# Reading a minibinder interface on a Streptomyces DsbA family protein

This site asks a binder to cover greasy and charged groups that lie side by side. The target, a DsbA family protein from Streptomyces, presents a helical stretch where aliphatic side chains are interspersed with carboxylates, next to strands bearing both arginines and acidic residues. Covering nonpolar surface releases water, but burying a charge is costly unless it finds a partner.

The target sequence, which may be one domain of the protein, is: MNAPNPILDVWCELQCPDCRSALDDLRALRERYGDRVELRLRHFPLEKHKHSFAGAQAAEEAFAQGKGWPYVEAVLGRVEEFDRKGEAFLVEVAGELGLDAEEFDTALVDGRHILIVDADQAEGKVIGVTGTPTYEIGGELLHGGKSQEGLRERIEAIADRLLAEQA

The starting design, a minibinder of 77 residues, is: MRVTVLRRRSRAVLLVYLEGERFVVIQRPNGIVNVVRLSTGEVADLEVEGLSLDSPDEELERIAARAAEEALREFRQ

Predicted complex (target, then binder):
């Protein structure tokens, strides 16, 4: 009997310096759990960040092309360039990672990802997401904005419990 | 009425177009469905038995349509 893997959602947007600060934890969580816990990007574009919505669409396209987390890490790791260059930076990073640049460029303008981004943002607001990053696992919402000390350990504790509950 | 089911990363996104409005229908783990009216941010909480992300798209569409209709009536009161 195969129970579905636990899901760790991270509510994030690609112009957020606090999400950049979370990258080490996200990498460690992916390495620790592999496929046993699904780490899932949830979009929460912030109005104060001019390119936040475009960044969410770009991340969706990168996931569709199979390099989602490398793309997210690359953009967040260079958030100052993203702030300065805007949407051109999103296409530049896609090219650096070997993504299909023509398809990627089209995806940023044809609206194919708008519905997913809108839906994630709406759900985030409903469940109490007020900033980024915010984690959801096992029904627990964990805010990671100003201080992220101890947060990965709490996430791990919940994940380990959920995995132990699976037969 | 039109319902769109989009499946992404172990979830289904349920978008309903009803009477010129857009609603997002969100399944929560406790058997609650939240219906969000996108134009206003209004939320209705509805209990829906048997809803599962593993359900066929047609079943999700029927449930989402019914939930949106019920929510719209609540929002208009």
């Amino acid at each position: 009997m195969n129970a579905p893997n636990p899901i760790l959602d991270v509510w994030c947007e690609l112009q957020c310096p606090d999400c950049r600060s979370a990258l080490d934890d996200l990498r460690a969580l992916r390495e620790r759990y592999g496929d046993r816990v699904e780490l899932r990007l949830r979009h929460f574009p912030l109005e104060k960040h001019k390119h936040s919505f475009a960044g969410a669409q770009a991340a969706e396209e990168a996931f569709a092309q199979g390099k989602g987390w490398p793309y997210v890490e690359a953009v967040l790791g260079r958030v100052e360039e993203f702030d300065r260059k805007g949407e051109a930076f999103l296409v530049e990073v896609a090219g650096e990672l070997g993504l299909d640049a023509e398809e990627f460029d089209t995806a940023l303008v044809d609206g194919r990802h708008i519905l997913i981004v809108d839906a994630d943002q709406a759900e985030g607001k409903v469940i109490g997401v007020t900033g980024t990053p915010t984690y959801e696992i096992g029904g627990e919402l964990l805010h990671g904005g100003k201080s992220q000390e101890g947060l990965r350990e709490r996430i791990e504790a919940i994940a380990d419990r959920l995995l132990a509950e699976q037969a | 009425m039109r319902v769109t089911v989009l499946r992404r990363r172990s979830r289904a996104v349920l978008l309903v177009y009803l009477e010129g409005e857009r609603f997002v229908v969100i399944q929560r783990p406790n058997g609650i469905v939240n219906v969000v009216r996108l134009s206003t941010g209004e939320v209705a909480d509805l209990e829906v038995e048997g809803l599962s992300l593993d359900s066929p798209d047609e079943e999700l569409e029927r449930i989402a349509a019914r939930a949106a209709e019920e929510a719209l009536r609540e929002f208009r009161q």

All structures and outcomes here are computed, and none has been measured.

In the starting model, the binder's strands lie against the target helix from L115 to I127, while binder loop residues R8 to R11 reach target E38, R40, E60, D120 and E123. Each trial makes one mutation in the baseline, meaning the best design so far, and is compared with it.

## 1. S10N

Binder loop residue S10, which hydrogen bonds to target E38 and through its backbone to target R40, becomes asparagine. The mutation is disfavored by the calculation, and serine stays.

The variant has no reliable placement on the target, so its contacts cannot be read. Asparagine can also form hydrogen bonds, but its longer side chain may suit this loop's geometry less well.

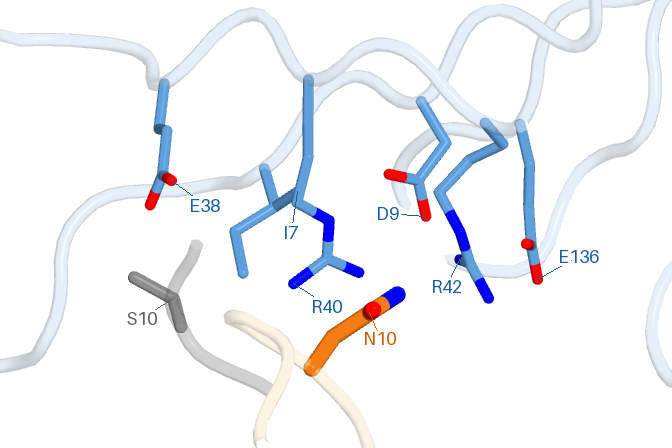
S10N, with the variant laid onto the earlier pose, showing the old side chain in gray, the new one in orange, and target residues including E38, R40 and R42 in blue. These views use one predicted model apiece and draw its polar contacts as dashes; the text follows the consensus of the predictions, so the two can differ.

## 2. L38R

Arginine replaces L38, a binder loop residue that only grazes target A122. The result is a large predicted loss, and the baseline is unchanged.

The model cannot place this variant with confidence. Target D118 is nearby, but an opposite charge does not guarantee a salt bridge, and the guanidinium group may lose water here without adequate compensation.

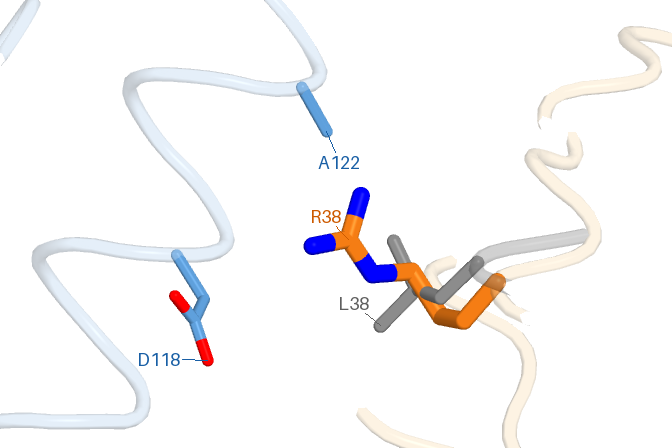
L38R overlaid on the earlier pose, beside target D118 and A122.

## 3. V36F

On the binder's fourth strand, V36 makes marginal contact with target V126 and is changed to phenylalanine. This is predicted to be harmful, so valine remains.

No dependable pose emerges. One possible reason is that the space between sheet and helix accommodates a small branched side chain better than a rigid ring.

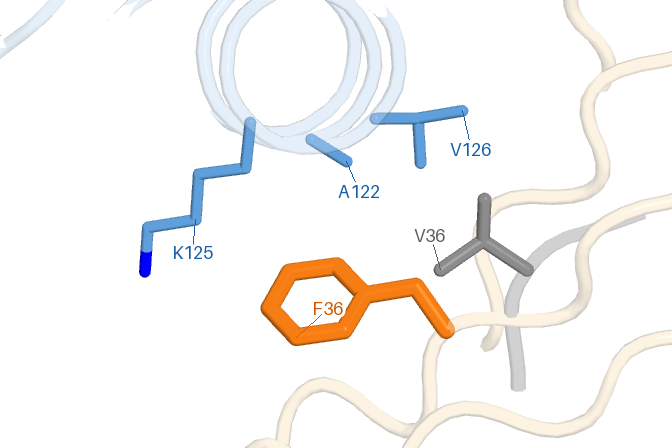
V36F with target A122, K125 and V126.

## 4. R11M

Binder loop residue R11 forms salt bridges with target D120 and E123 while sitting close to the like charge of target R42. Its replacement by methionine gives a predicted loss and is not kept.

The variant's position is uncertain. Methionine retains a long, flexible chain without the charge, which suggests that attraction to the carboxylates outweighs repulsion from the target's arginine.

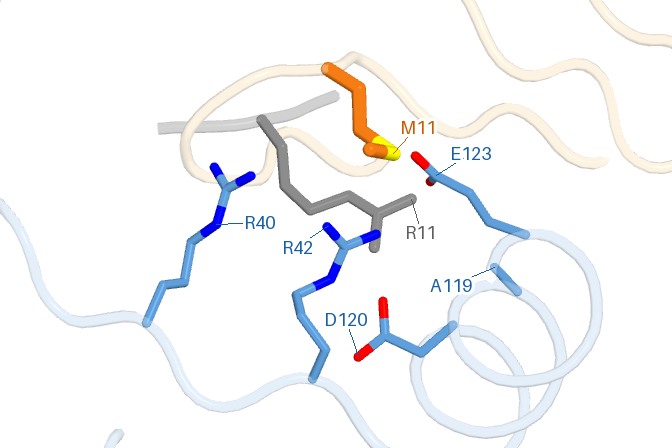
R11M overlaid on the earlier pose, near target R40, R42, D120 and E123.

## 5. R22Y

Tyrosine replaces R22 on the binder's third strand, where the arginine just brushes target L115 and D118. The calculation favors this mutation, and it enters the baseline.

Y22 rests against target L115, and its ring probably covers the leucine better than a flexible, charged chain does. The gain comes even though binder L6 loses contact with target L115, and binder V13 with target A119.

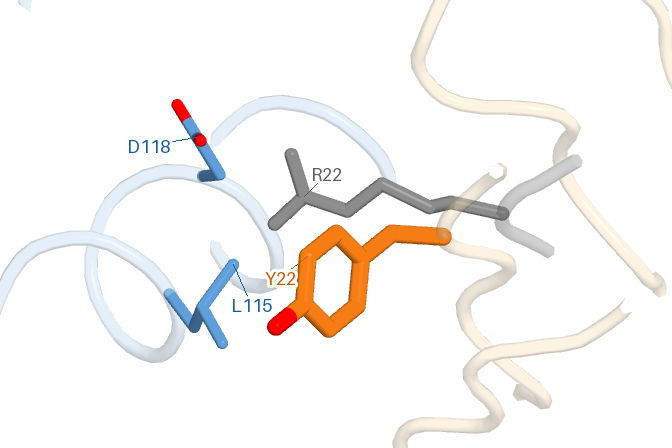
R22Y beside target L115 and D118.

## 6. I26E

Also on the binder's third strand, I26 lies against target E123 and is mutated to glutamate. A large predicted loss follows, and isoleucine is retained.

There is no trustworthy pose to inspect. The likely difficulty is that a carboxylate now faces another carboxylate, while the nonpolar surface of isoleucine is gone.

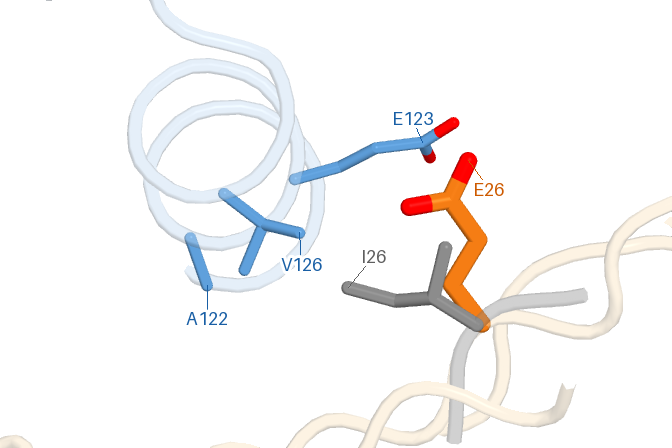
I26E overlaid on the earlier pose, with target A122, E123 and V126.

## 7. L15R

Binder L15, on the second strand, touches the target's own L115 and is changed to arginine. The mutation is strongly disfavored by the calculation and is dropped.

The model finds no convincing arrangement for the pair. Pressing a charge against a leucine would plausibly cost hydration while giving up a hydrophobic contact.

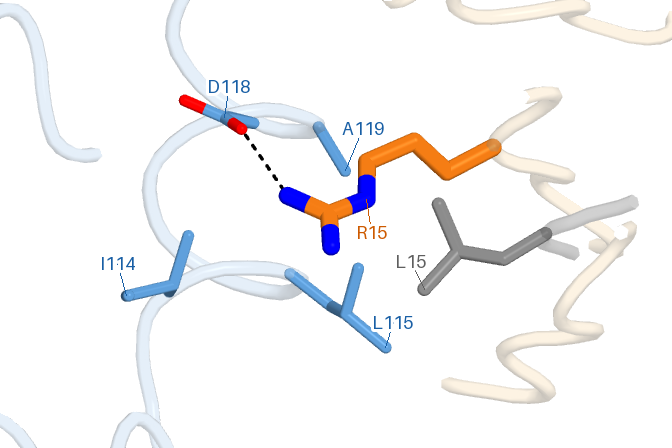
L15R among target I114, L115, D118 and A119.

## 8. I26H

Histidine now takes the place of binder I26, the strand residue resting on target E123. This is predicted to be very harmful, and the baseline stands.

Again the placement is unreliable. Histidine is usually neutral, so charge repulsion cannot account for both results at this position. A shared explanation is that the site prefers a nonpolar, beta-branched residue, which also supports the strand.

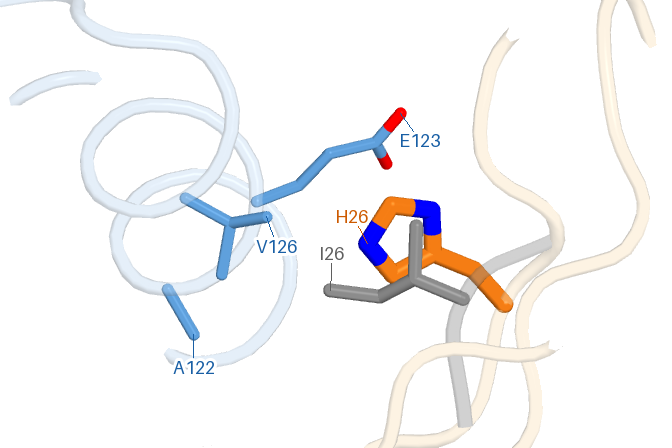
H26 of the I26H variant overlaid on the earlier pose, near target A122, E123 and V126.

## 9. L15I

Binder L15, in contact with target L115, becomes its isomer isoleucine. The predicted gain is large, and I15 joins Y22 in the baseline.

I15 touches the same target leucine, so the contacts do not explain the size of the effect. Moving the branch closer to the backbone may favor the strand conformation or give a closer fit.

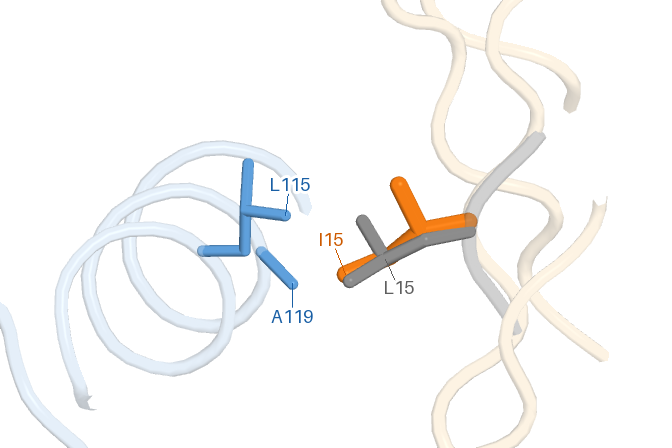
L15I with target L115 and A119.

## 10. V36W

In the current baseline, binder V36 sits against target A122, and this trial makes it tryptophan. The calculation strongly disfavors the change, leaving valine in place.

W36 spreads over target A122, K125 and V126, and the binder shifts. Binder R9 gains contact with target I7, and binder R11 settles against target E123 and I127. However, R9 loses its backbone hydrogen bond and packing with target R40, as well as its salt bridge to target E60. Together with V36F, this suggests that an aromatic ring here is too bulky for the surrounding interface.

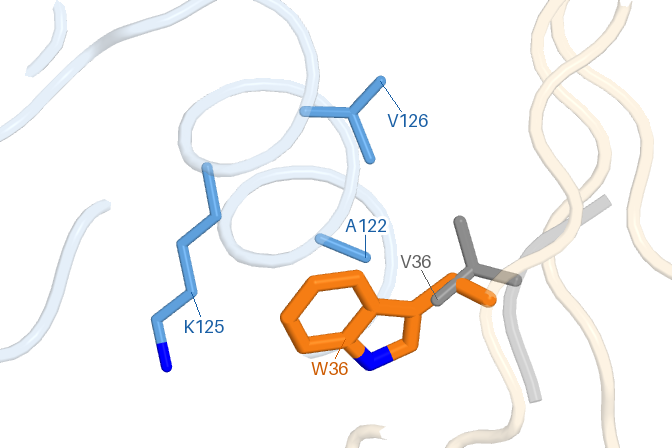
V36W beside target A122, K125 and V126.

## 11. I15W

Tryptophan replaces binder I15, which lies against target L115. The outcome is a large predicted loss, so I15 stays.

W15 contacts target L115 and D118 and hydrogen bonds to the L115 backbone. Binder L6 and V13 regain their contacts with target L115 and A119, respectively, but binder Y22 leaves L115 and binder V36 leaves target A122. The indole seems to make its own contacts at the expense of better ones nearby.

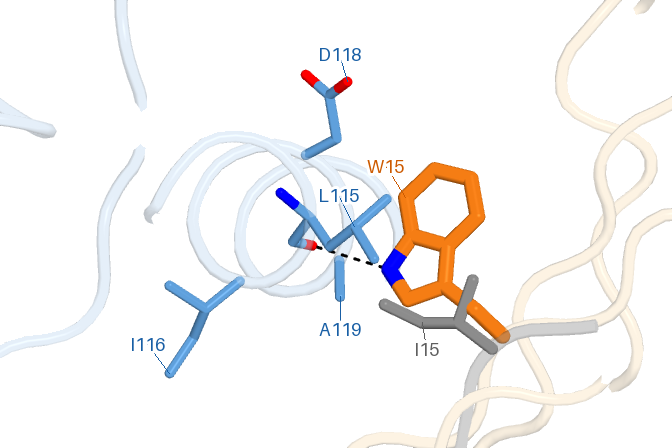
I15W among target L115, I116, D118 and A119.

## 12. R11M

Methionine is tried at binder position 11 in the present baseline, where R11 bridges to target D120 and E123 and lies along the positively charged target R40 and R42. The mutation is predicted to be very harmful and is not carried forward.

M11 still touches those arginines but cannot form salt bridges. Binder R8 picks up target D120, while binder R9 loses its hold on target R40 and E60. As in trial 4, the charge appears to matter, and a neighboring arginine does not seem to substitute for it.

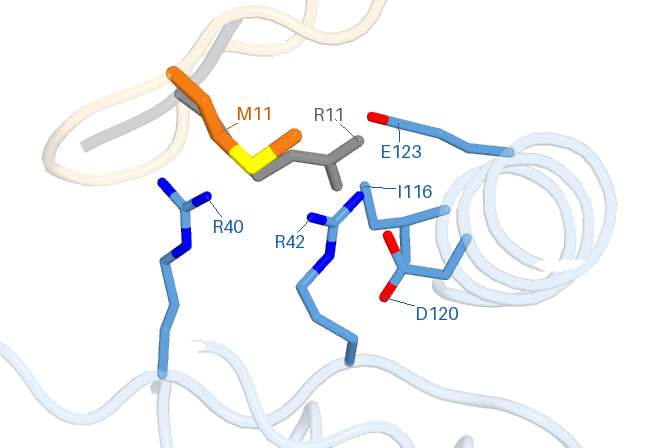
R11M with target R40, R42, I116, D120 and E123.

## 13. R9P

Binder loop residue R9 becomes proline. The arginine touches target R40 and F63, hydrogen bonds through its backbone to R40, donates a hydrogen bond to the backbone of target L41, and pairs with target E60. The swap is predicted to be essentially harmless, but with no clear gain the baseline keeps R9.

P9 makes no lasting contact with the target, and the pose moves. Binder S10 loses its hydrogen bonds, binder R8 approaches the like charges of target R40 and R42, and binder R11 moves away from R40 and touches target I127. The contacts do not explain why so much can be given up, though a stiffer loop might compensate.

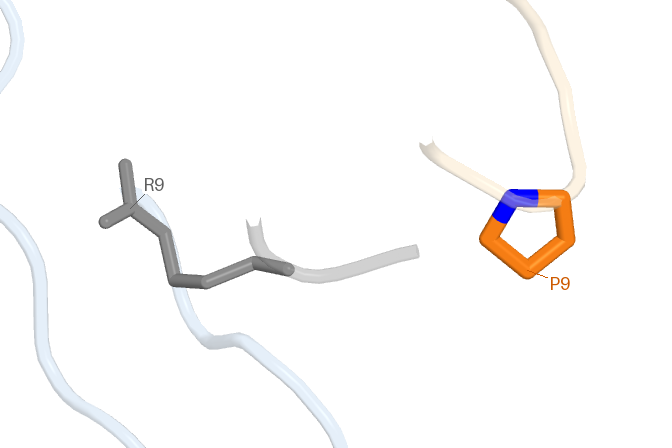
R9P with the old binder laid onto the new pose, where no target residue is near enough to be drawn.

## 14. S10P

Proline replaces binder S10, the loop residue hydrogen bonded to target E38 and R40. This is strongly favored by the calculation, and P10 is added to the baseline.

P10 only skims target D9, R40 and E136, and the binder repositions. Binder R7 now lies against target R42, near its charge and that of R40, while binder R9 gives up packing with target R40 and F63 and its salt bridge to target E60. The benefit probably comes from loop shape, since proline restricts the backbone in a way that neither serine nor asparagine does.

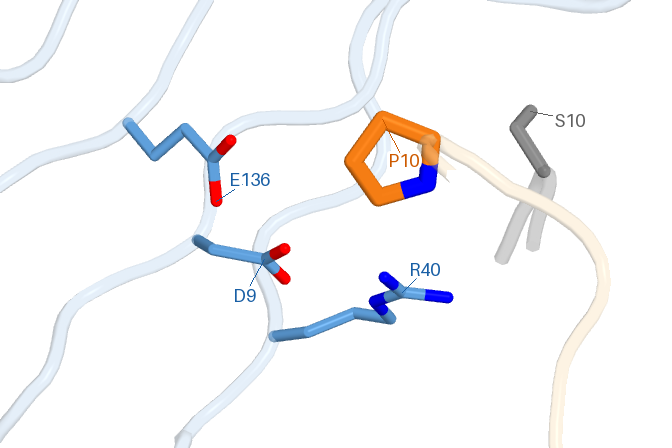
S10P with the old binder laid onto the new pose, near target D9, R40 and E136.

## 15. V13F

Binder V13, on the second strand, now touches target E123 and is mutated to phenylalanine. A predicted loss results, and valine is kept.

F13 reaches target A119 as well as E123, and binder I15 also meets A119, but binder R28 parts from target I127. The ring may improve contact in one part of the sheet while easing another part off the helix.

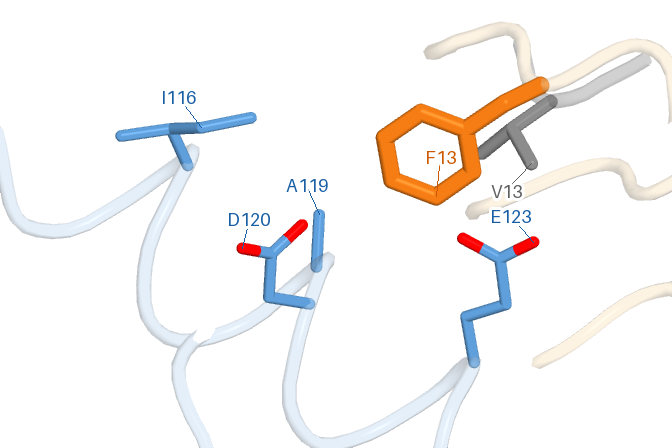
V13F beside target I116, A119, D120 and E123.

## 16. R7I

On the binder's first strand, R7 pairs with target D120, leans on target R42, and is close to the positive charges of R42 and target R40. Changing it to isoleucine is predicted to be about neutral, and R7 remains.

I7 has only glancing contact with target R40, R42, D120 and E123. Losing the salt bridge and relieving the repulsion may roughly cancel.

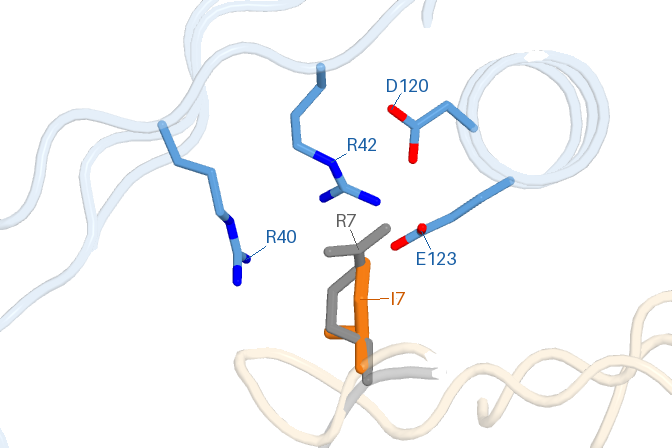
R7I with target R40, R42, D120 and E123.

## 17. N34Y

Tyrosine replaces N34, which lies against target V126 from the binder's fourth strand. The calculation is largely indifferent, so the baseline is unchanged.

Y34 keeps that contact, and binder R28 now touches V126 too. This position may be open enough to accept a ring without gaining much from it.

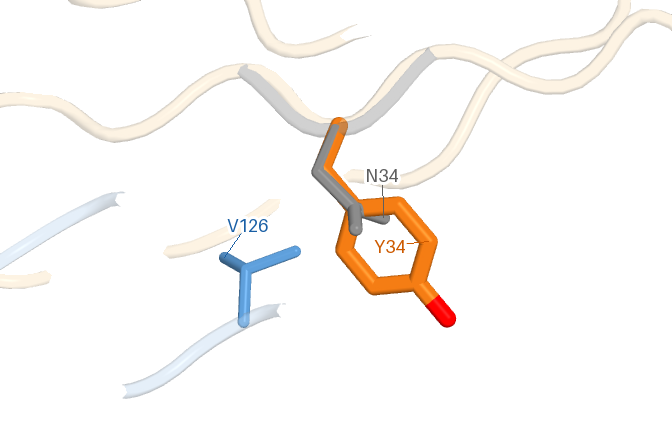
N34Y next to target V126.

## The best design and what the target wants

The best design carries S10P, L15I and R22Y. It shows a large predicted gain over the start, and its interface is modelled with confidence.

Its sequence is: MRVTVLRRRPRAVLIVYLEGEYFVVIQRPNGIVNVVRLSTGEVADLEVEGLSLDSPDEELERIAARAAEEALREFRQ

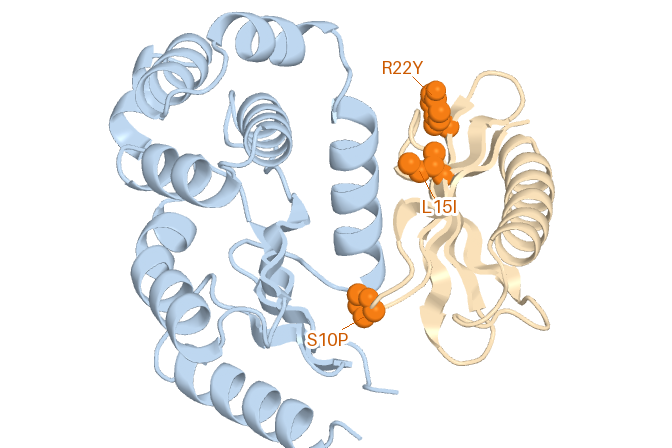
The whole final complex, with the target in pale blue, the binder in pale orange, and side chains that differ from the start as orange spheres.

Along the target helix, the predictions favor a sheet of compact nonpolar side chains. Binder V13 and I26 meet target E123, I26 also reaches target V126, and binder V36 covers target A122. Binder V24, which no trial varies, covers target A119. Near target L115, the favored pairing is tyrosine at binder position 22 and isoleucine at 15, although I15 is no longer a distinct contact in the final pose. Leucine is preferred to arginine at binder position 38, beside target D118.

At the charged patch, the predictions favor proline at binder position 10 and arginine at 11, which finally pairs with target E123 and E136. Binder positions 7, 9 and 34 look more forgiving, each on the evidence of a single substitution.

The changes to avoid, according to the calculation, are aromatic bulk at binder positions 13, 15 and 36, arginine at 15 or 38, polar residues at 26, asparagine at 10, and removal of the charge at 11. A side chain that touches more of this target can still lower predicted binding, so each mutation is best judged by its effect on the whole interface.